The target is 4a-hydroxytetrahydrobiopterin dehydratase from Actinomycetota.

Target sequence: MTRPQLASAEELDHWLLTHPKWKLVAGHLLLECSVPYRVSGALAAASVALADEIDHHPIMTIGFDSLRIEMWTHDKGGITELDFQLATFMDEFLATRR

Starting binder sequence: MSEDDKEIDIEGKFKAGKNDSEMTVRITNDEAKVDLKAENEDSFYDLLESGTESLFKALRKKLSLKETFKLLVKFFAAIREAYDEKQQ

Modelled complex:
Amino acid sequence: MTRPQLASAEELDHWLLTHPKWKLVAGHLLLECSVPYRVSGALAAASVALADEIDHHPIMTIGFDSLRIEMWTHDKGGITELDFQLATFMDEFLATRR
Amino acid sequence: MSEDDKEIDIEGKFKAGKNDSEMTVRITNDEAKVDLKAENEDSFYDLLESGTESLFKALRKKLSLKETFKLLVKFFAAIREAYDEKQQ
């Protein structure tokens, strides 16, 4: 899998504006939110096959009513389209909850 | 025509464990349609979870990663709409 190039500052700013639950911290995309444990578990299960297929694995920290997701493209030293795609997938998955 | 113009018409049927919950999904190049019977939230997330994994693998065999995620997002919108419809 060929990794894409680093996102421009404009691309990153635009993505963050359209995905307000996410922030950039120390060069990593970060989501911290309060969701039921069942929701976090379902997201993790759905994400594993995708992460393995694209060889891109976010860090997920799952608590009883909390979820923390962190990702970046390590070998490029920043954020790429791959990060945007995976983060958008996870954001939209979480939007399916009631 | 390029390989990015490939025709997609994929149908999947999914069932949740021992419950009578089920989902039929049809995905084409620009649509995802879902017919959903989810008895409770556990069944909804079981179907969402299994549907996501299966559809990602099937679409990825035919489409680029970018196009695969695009259609998965449409699937998420469709399953949410189908579930919300049943709650009215």

All structures here are predicted, and every change in binding is computed from them rather than measured.

## Mutant 1

Leu65→Phe/Leu72→Tyr is expected to hurt binding badly relative to the starting design, which remains the incumbent. Both leucines sit on the binder's second helix: Leu65 rests against target Ile54, while Leu72 grazes target Leu50 and Phe89. The mutant cannot be placed reliably on the target. Two aromatic rings may be too bulky here, but neither can be blamed alone.

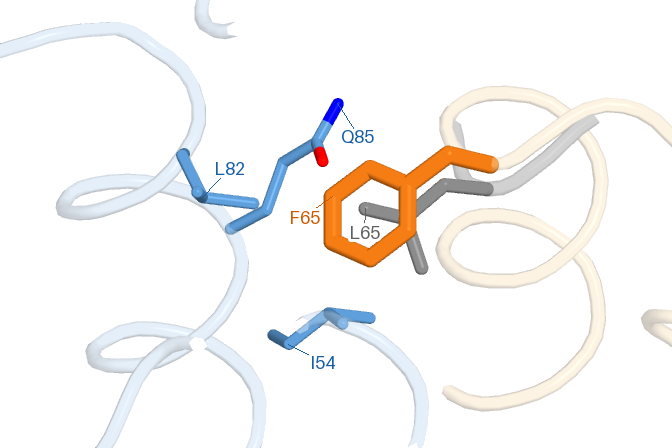
Leu65→Phe overlaid on the incumbent's pose near target Ile54, Leu82 and Gln85, with the old side chain gray, the new one orange and target residues blue. The close-ups each come from a single predicted structure, whose polar contacts are dashed; the description keeps to bonds found in a majority of the models.

## Mutant 2

Tyr83→Arg is expected to help greatly, and this mutant becomes the incumbent. The tyrosine, late in the second helix, has no stable partner. Arginine hydrogen-bonds to the backbone of target Thr96 and lies against target Arg98. Its long reach to that backbone probably outweighs the cost of bringing two positive charges together.

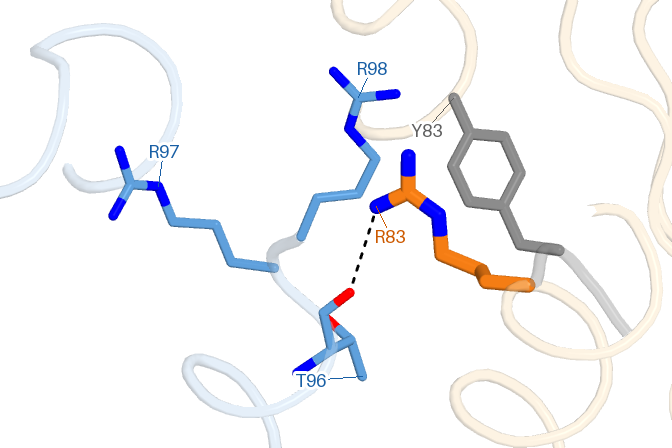
Tyr83→Arg beside target Thr96, Arg97 and Arg98.

## Mutant 3

Tyr45→Phe/Phe69→Ser is predicted to hurt severely. In the incumbent, Tyr45 on the first helix touches target Arg38, Val39, Ala42 and Phe93, while Phe69 on the second meets target Leu50, Gln85 and Phe89. No dependable binding arrangement emerges for the mutant. Losing a whole ring seems costlier than losing a hydroxyl, although the pair cannot establish that.

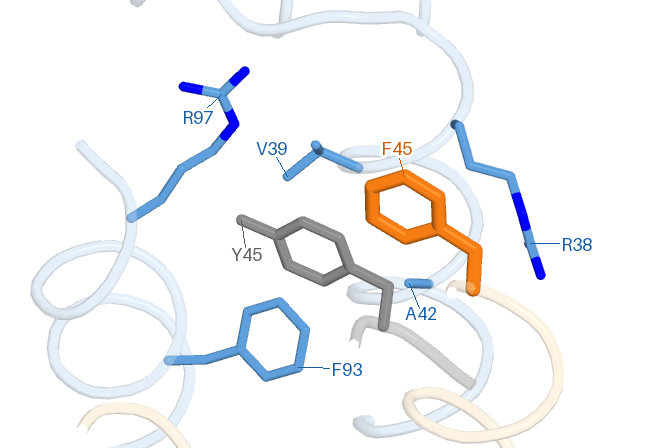
Tyr45→Phe among target Arg38, Val39, Ala42, Phe93 and Arg97.

## Mutant 4

On its own, Phe44→Leu is expected to hurt a great deal. The first-helix phenylalanine only brushes target Thr96. Leucine keeps no consistent contact, and binder Tyr45 loses touch with target Arg38. The shorter side chain may lack the necessary reach, but such small contact changes hardly explain so large an effect.

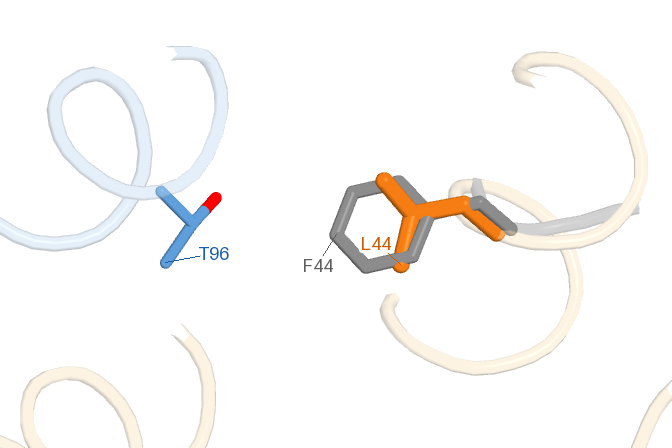
Phe44→Leu next to target Thr96.

## Mutant 5

Glu53→Ile/Val73→Phe is expected to help, and both mutations join the incumbent. Binder Glu53 touches target Ala49, whereas isoleucine also covers target Ala46, plausibly a better match for two small nonpolar side chains. At binder position 73, phenylalanine adds target Thr88 and Phe89 to valine's contact with Glu92. Either mutation could supply the gain, which comes despite a lost salt bridge between binder Glu49 and target Arg38.

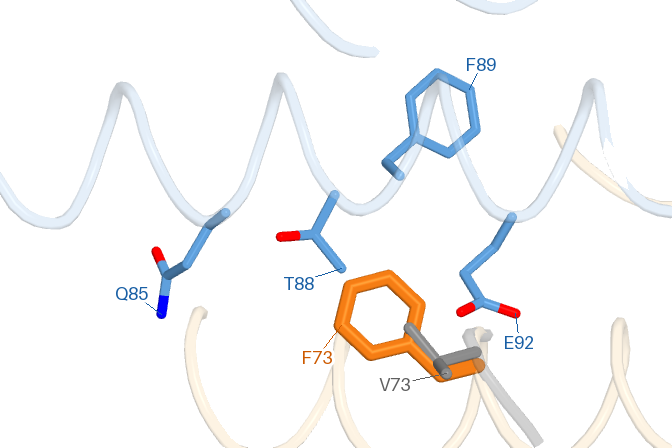
Val73→Phe with target Gln85, Thr88, Phe89 and Glu92.

## Mutant 6

The prediction for Glu49→Gly/Ile79→Glu is that it hurts badly. Binder Glu49 normally leans on target Ala45, and binder Ile79 on target Thr96, but the mutant's placement is uncertain. Glycine may destabilize the first helix, and glutamate may be hard to accommodate where a nonpolar side chain sat.

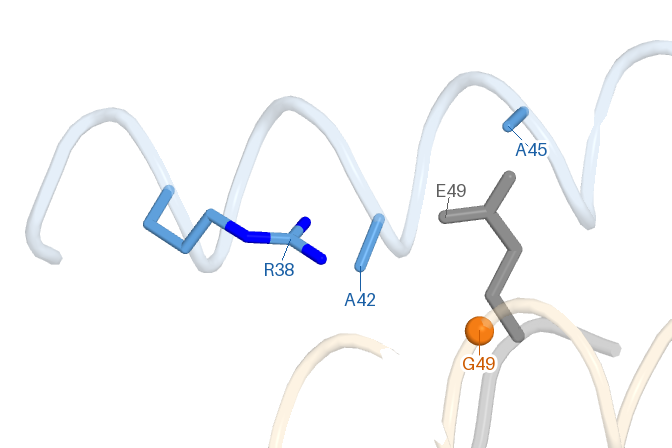
Glu49→Gly overlaid on the incumbent's pose near target Arg38, Ala42 and Ala45.

## Mutant 7

Asp46→Asn/Leu65→Phe is expected to hurt. Neutral asparagine turns the binder's salt bridge from Asp46 to target Arg38 into a hydrogen bond. Phenylalanine touches target Met1 instead of Ile54, and binder Phe69 loses target Leu50. Weaker charge attraction and displaced packing are both plausible causes.

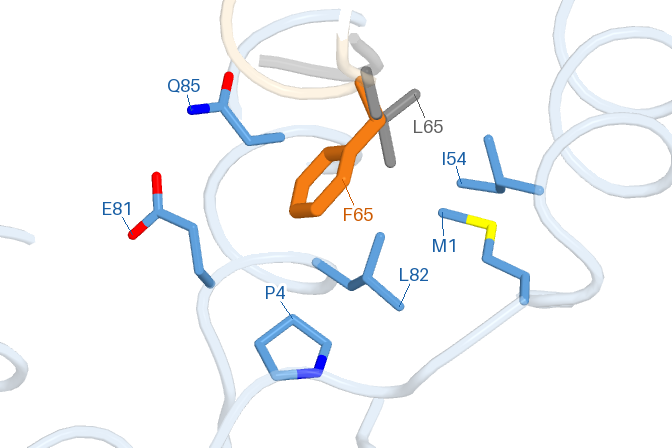
Leu65→Phe with nearby target residues, including Met1, Ile54 and Leu82.

## Mutant 8

Together, Tyr45→Trp/Phe73→Thr is predicted to help, so both mutations carry forward. Tryptophan keeps tyrosine's contacts with target Arg38, Val39 and Ala42, and its larger ring system also reaches Phe93 and Arg97. Threonine covers less surface than phenylalanine but hydrogen-bonds to target Glu92. Meanwhile, target Arg38 trades a salt bridge with binder Asp42 for one with binder Glu49. Broader packing, the new hydrogen bond or both may account for the gain.

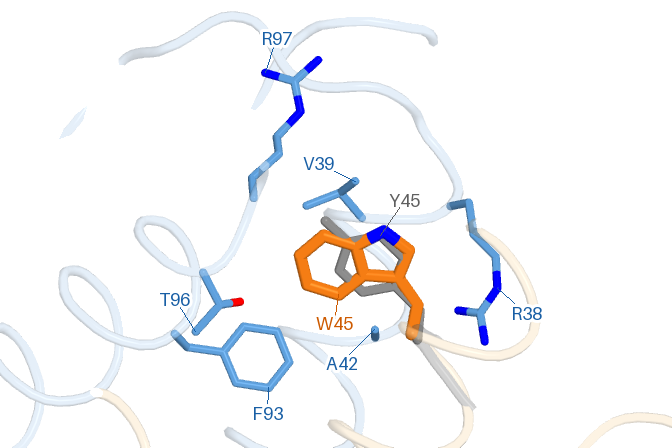
Tyr45→Trp among target Arg38, Val39, Ala42, Phe93, Thr96 and Arg97.

## Mutant 9

Leu48→Ile/Phe76→Arg is expected to hurt severely. Binder Leu48 contacts target Phe93 and Thr96, and binder Phe76 spans those two plus target Phe89 and Glu92. The mutant yields no trustworthy complex. Putting a charge into this largely nonpolar patch is a likely problem, though isoleucine's different branching could contribute.

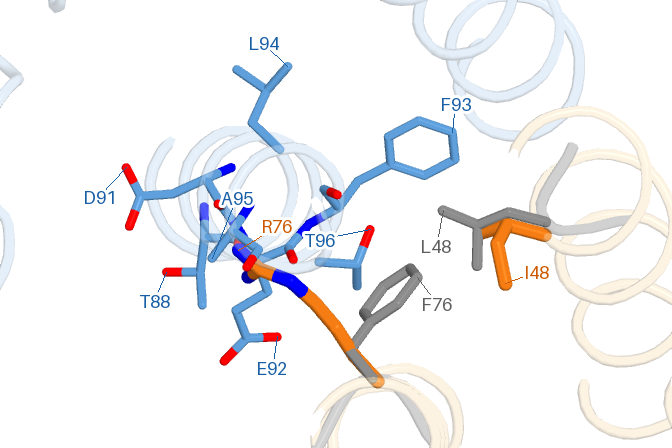
Leu48→Ile/Phe76→Arg overlaid on the incumbent's pose near target residues including Glu92, Phe93 and Thr96.

## Mutant 10

Phe44→Ser/Ile79→Phe is predicted to hurt. Both original side chains touch target Thr96. Serine gives up that contact, while the new phenylalanine keeps it without finding another partner, and binder Arg80 loses target Ala95. The added bulk apparently fails to make up for the lost packing.

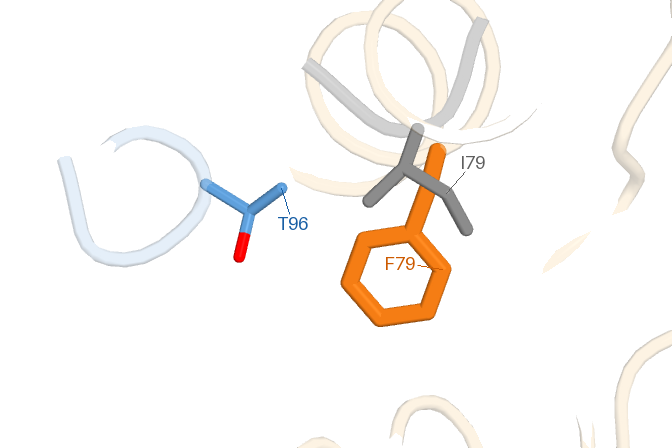
Ile79→Phe beside target Thr96.

## Mutant 11

Binding is expected to suffer greatly with Leu48→Trp/Arg80→Leu. In the incumbent, Leu48 sits against target Phe93 and Thr96, and Arg80 against target Ala95 and Thr96. Tryptophan might crowd the interface and leucine might fall short, but with no reliable placement for the mutant, these remain guesses.

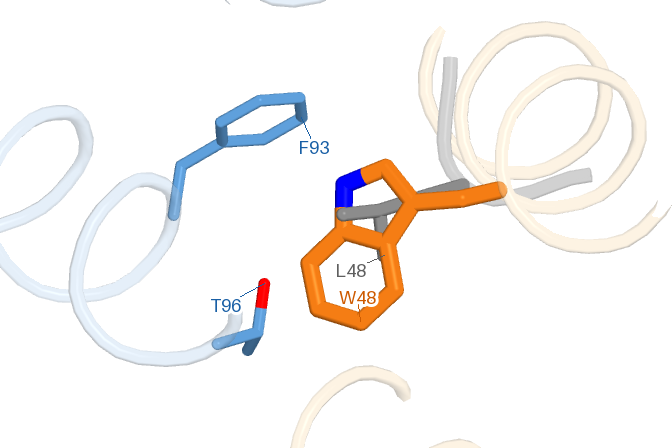
Leu48→Trp with target Phe93 and Thr96.

## Mutant 12

Ile53→Phe/Arg80→Leu is expected to hurt badly. Despite its size, phenylalanine retains only target Ala49 and loses Ala46, suggesting that isoleucine fits these alanines better. Leucine keeps target Thr96 but loses Ala95, and binder Phe44 also parts from target Thr96. Both mutants containing Arg80→Leu fare poorly, yet neither isolates it.

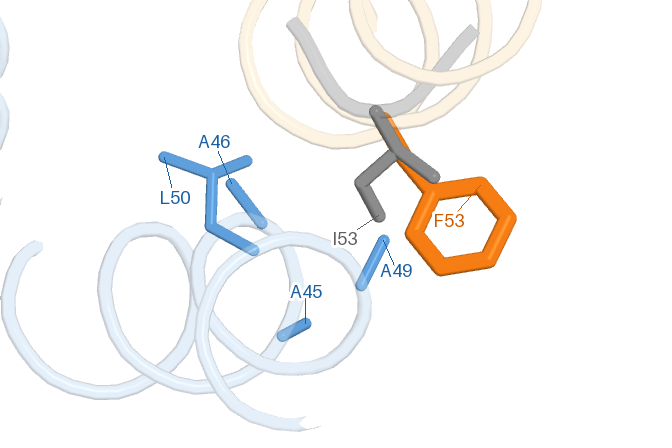
Ile53→Phe facing target Ala45, Ala46, Ala49 and Leu50.

## Mutant 13

Trp45→Tyr/Arg83→Tyr, which restores two starting residues, is predicted to hurt a great deal. Binder position 45 loses target Phe93 and Arg97, and position 83 swaps its hydrogen bond to the backbone of target Thr96 for a glancing touch. This agrees with the benefit of arginine in mutant 2, while leaving tryptophan's share unresolved.

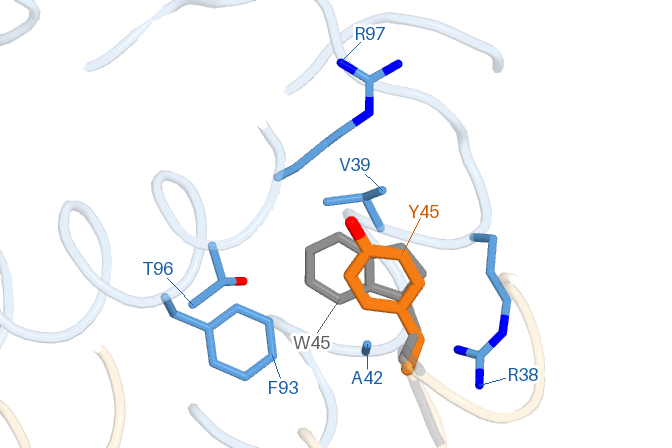
Trp45→Tyr among target Arg38, Val39, Ala42, Phe93, Thr96 and Arg97.

## Mutant 14

Phe56→Gln/Phe76→Arg is expected to hurt severely. On the first helix, Phe56 covers target Leu50, Glu53 and Ile54, of which glutamine keeps only Leu50. Arginine still meets target Phe89, Glu92 and Phe93 but loses Thr96, and binder Arg83 loses its hydrogen bond. Polar side chains probably make poor substitutes for these rings even where contact persists.

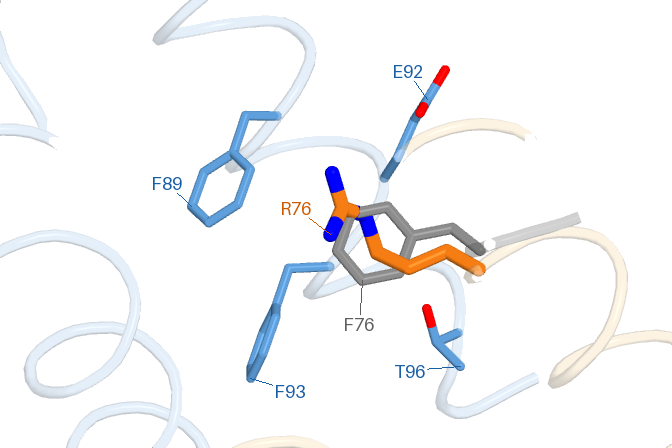
Phe76→Arg against target Phe89, Glu92, Phe93 and Thr96.

## Mutant 15

The pair Thr73→Asn/Arg83→Tyr is expected to hurt. Asparagine stays against target Glu92 without threonine's hydrogen bond, and tyrosine has no lasting contact to replace arginine's bond to target Thr96. Binder Arg80 gains a salt bridge to target Glu92, apparently too little compensation. Given mutant 2, losing Arg83 is the likelier cause.

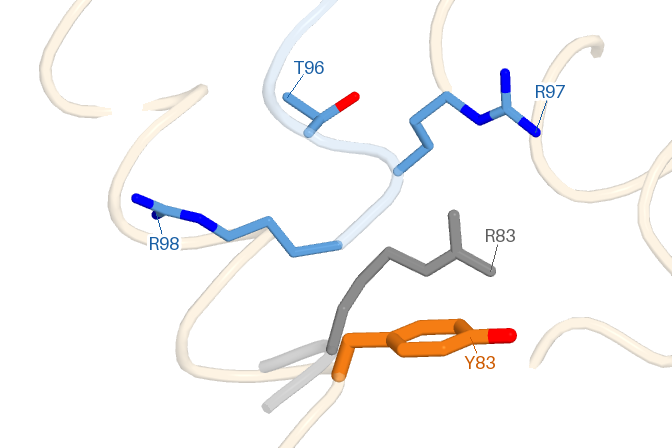
Arg83→Tyr beside target Thr96, Arg97 and Arg98.

## Mutant 16

Lys66→His is expected to make little difference, and the incumbent stays. Either side chain on the second helix only skims target Gln85, so there is presumably little interaction to gain or lose.

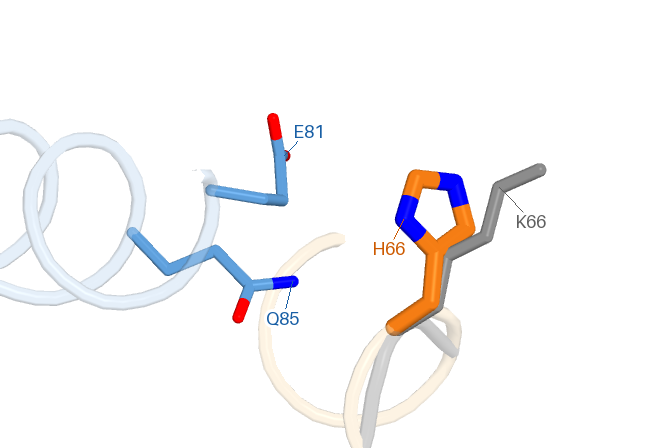
Lys66→His near target Glu81 and Gln85.

## Mutant 17

Phe44→Arg/Thr73→Asn leaves predicted binding about level and is not kept. Arginine replaces the ring's packing against target Thr96 with a hydrogen bond to its backbone, and lies against the like-charged target Arg98. Asparagine again lacks the hydrogen bond to target Glu92, which gains a salt bridge from binder Arg80. Gains and losses may cancel. Unlike leucine or serine at binder position 44, arginine maintains a link to target Thr96.

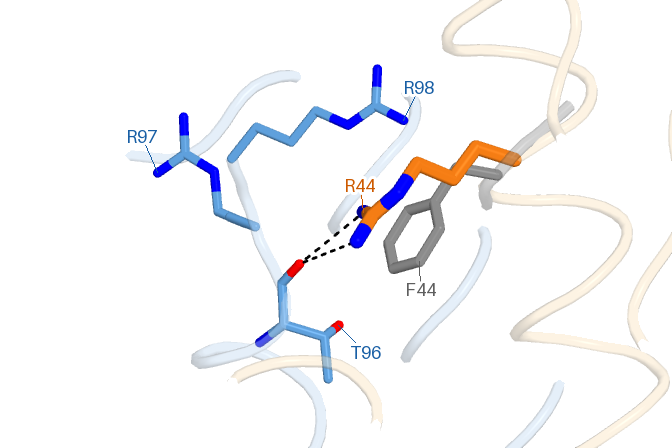
Phe44→Arg with target Thr96, Arg97 and Arg98.

## Mutant 18

Leu48→Ala is expected neither to help nor to hurt, so leucine stays. Alanine keeps target Phe93 but loses Thr96, and binder Glu49 loses its salt bridge to target Arg38. Leucine's full bulk seems dispensable, suggesting that mutants 9 and 11 suffer from an awkward shape here or from their accompanying mutations.

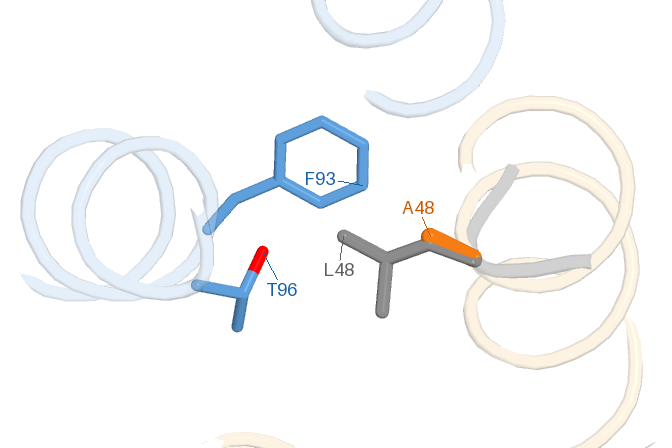
Leu48→Ala next to target Phe93 and Thr96.

## Mutant 19

For Glu49→Tyr, the expected effect is neutral, and the incumbent is unchanged. Tyrosine keeps target Ala42 and Ala45 and adds Phe93, but gives up glutamate's salt bridge to target Arg38. Binder Asp42 picks up a salt bridge to that arginine, which may balance the loss.

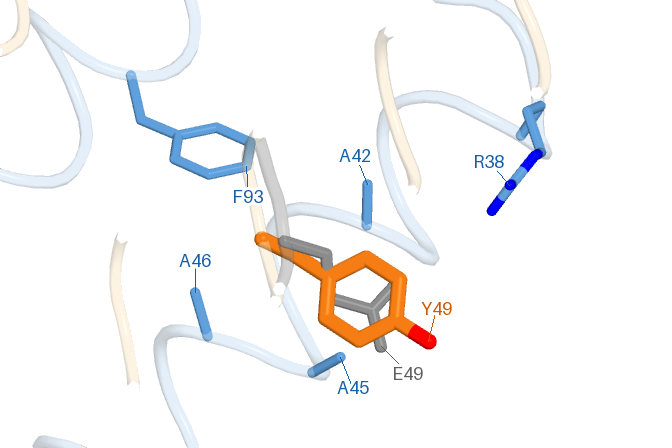
Glu49→Tyr among target Arg38, Ala42, Ala45, Ala46 and Phe93.

## The final design

The best design is mutant 8, which is predicted to bind far better than the start. It differs from the starting sequence by Tyr45→Trp/Glu53→Ile/Val73→Thr/Tyr83→Arg.

Final binder sequence: MSEDDKEIDIEGKFKAGKNDSEMTVRITNDEAKVDLKAENEDSFWDLLESGTISLFKALRKKLSLKETFKLLTKFFAAIREARDEKQQ

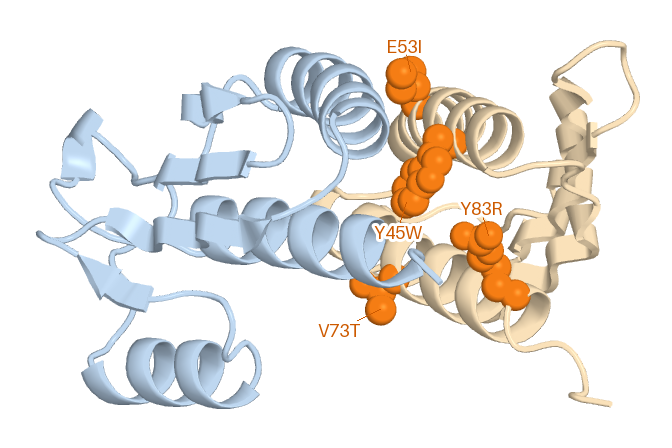
The whole final complex, with the target pale blue, the binder pale orange and side chains that differ from the start as orange spheres.

The predictions favor a broad nonpolar face across two binder helices. On the first, Trp45 spreads over target Val39, Ala42 and Phe93, Ile53 fits target Ala46 and Ala49, and Phe56 covers target Leu50 and Ile54. On the second, Leu65 meets target Ile54, while Phe69 and Phe76 share target Phe89. Most of this evidence comes from paired mutations, so individual contributions are uncertain.

Around that face, the predictions favor polar side chains with specific partners. Binder Arg83, bonding to the backbone of target Thr96, has the clearest support. An acid at binder position 46 complements target Arg38, and position 44 does best with phenylalanine or arginine reaching target Thr96. Binder positions 48, 49, 66 and 73 tolerate some variation.

The predictions disfavor leucine at binder position 44 and tyrosine at 83. With less certainty, they also argue against polar replacements for binder Phe56, Phe69, Phe76 or Ile79, glycine at 49, leucine at 80, and bulky rings at 48, 53 or 65.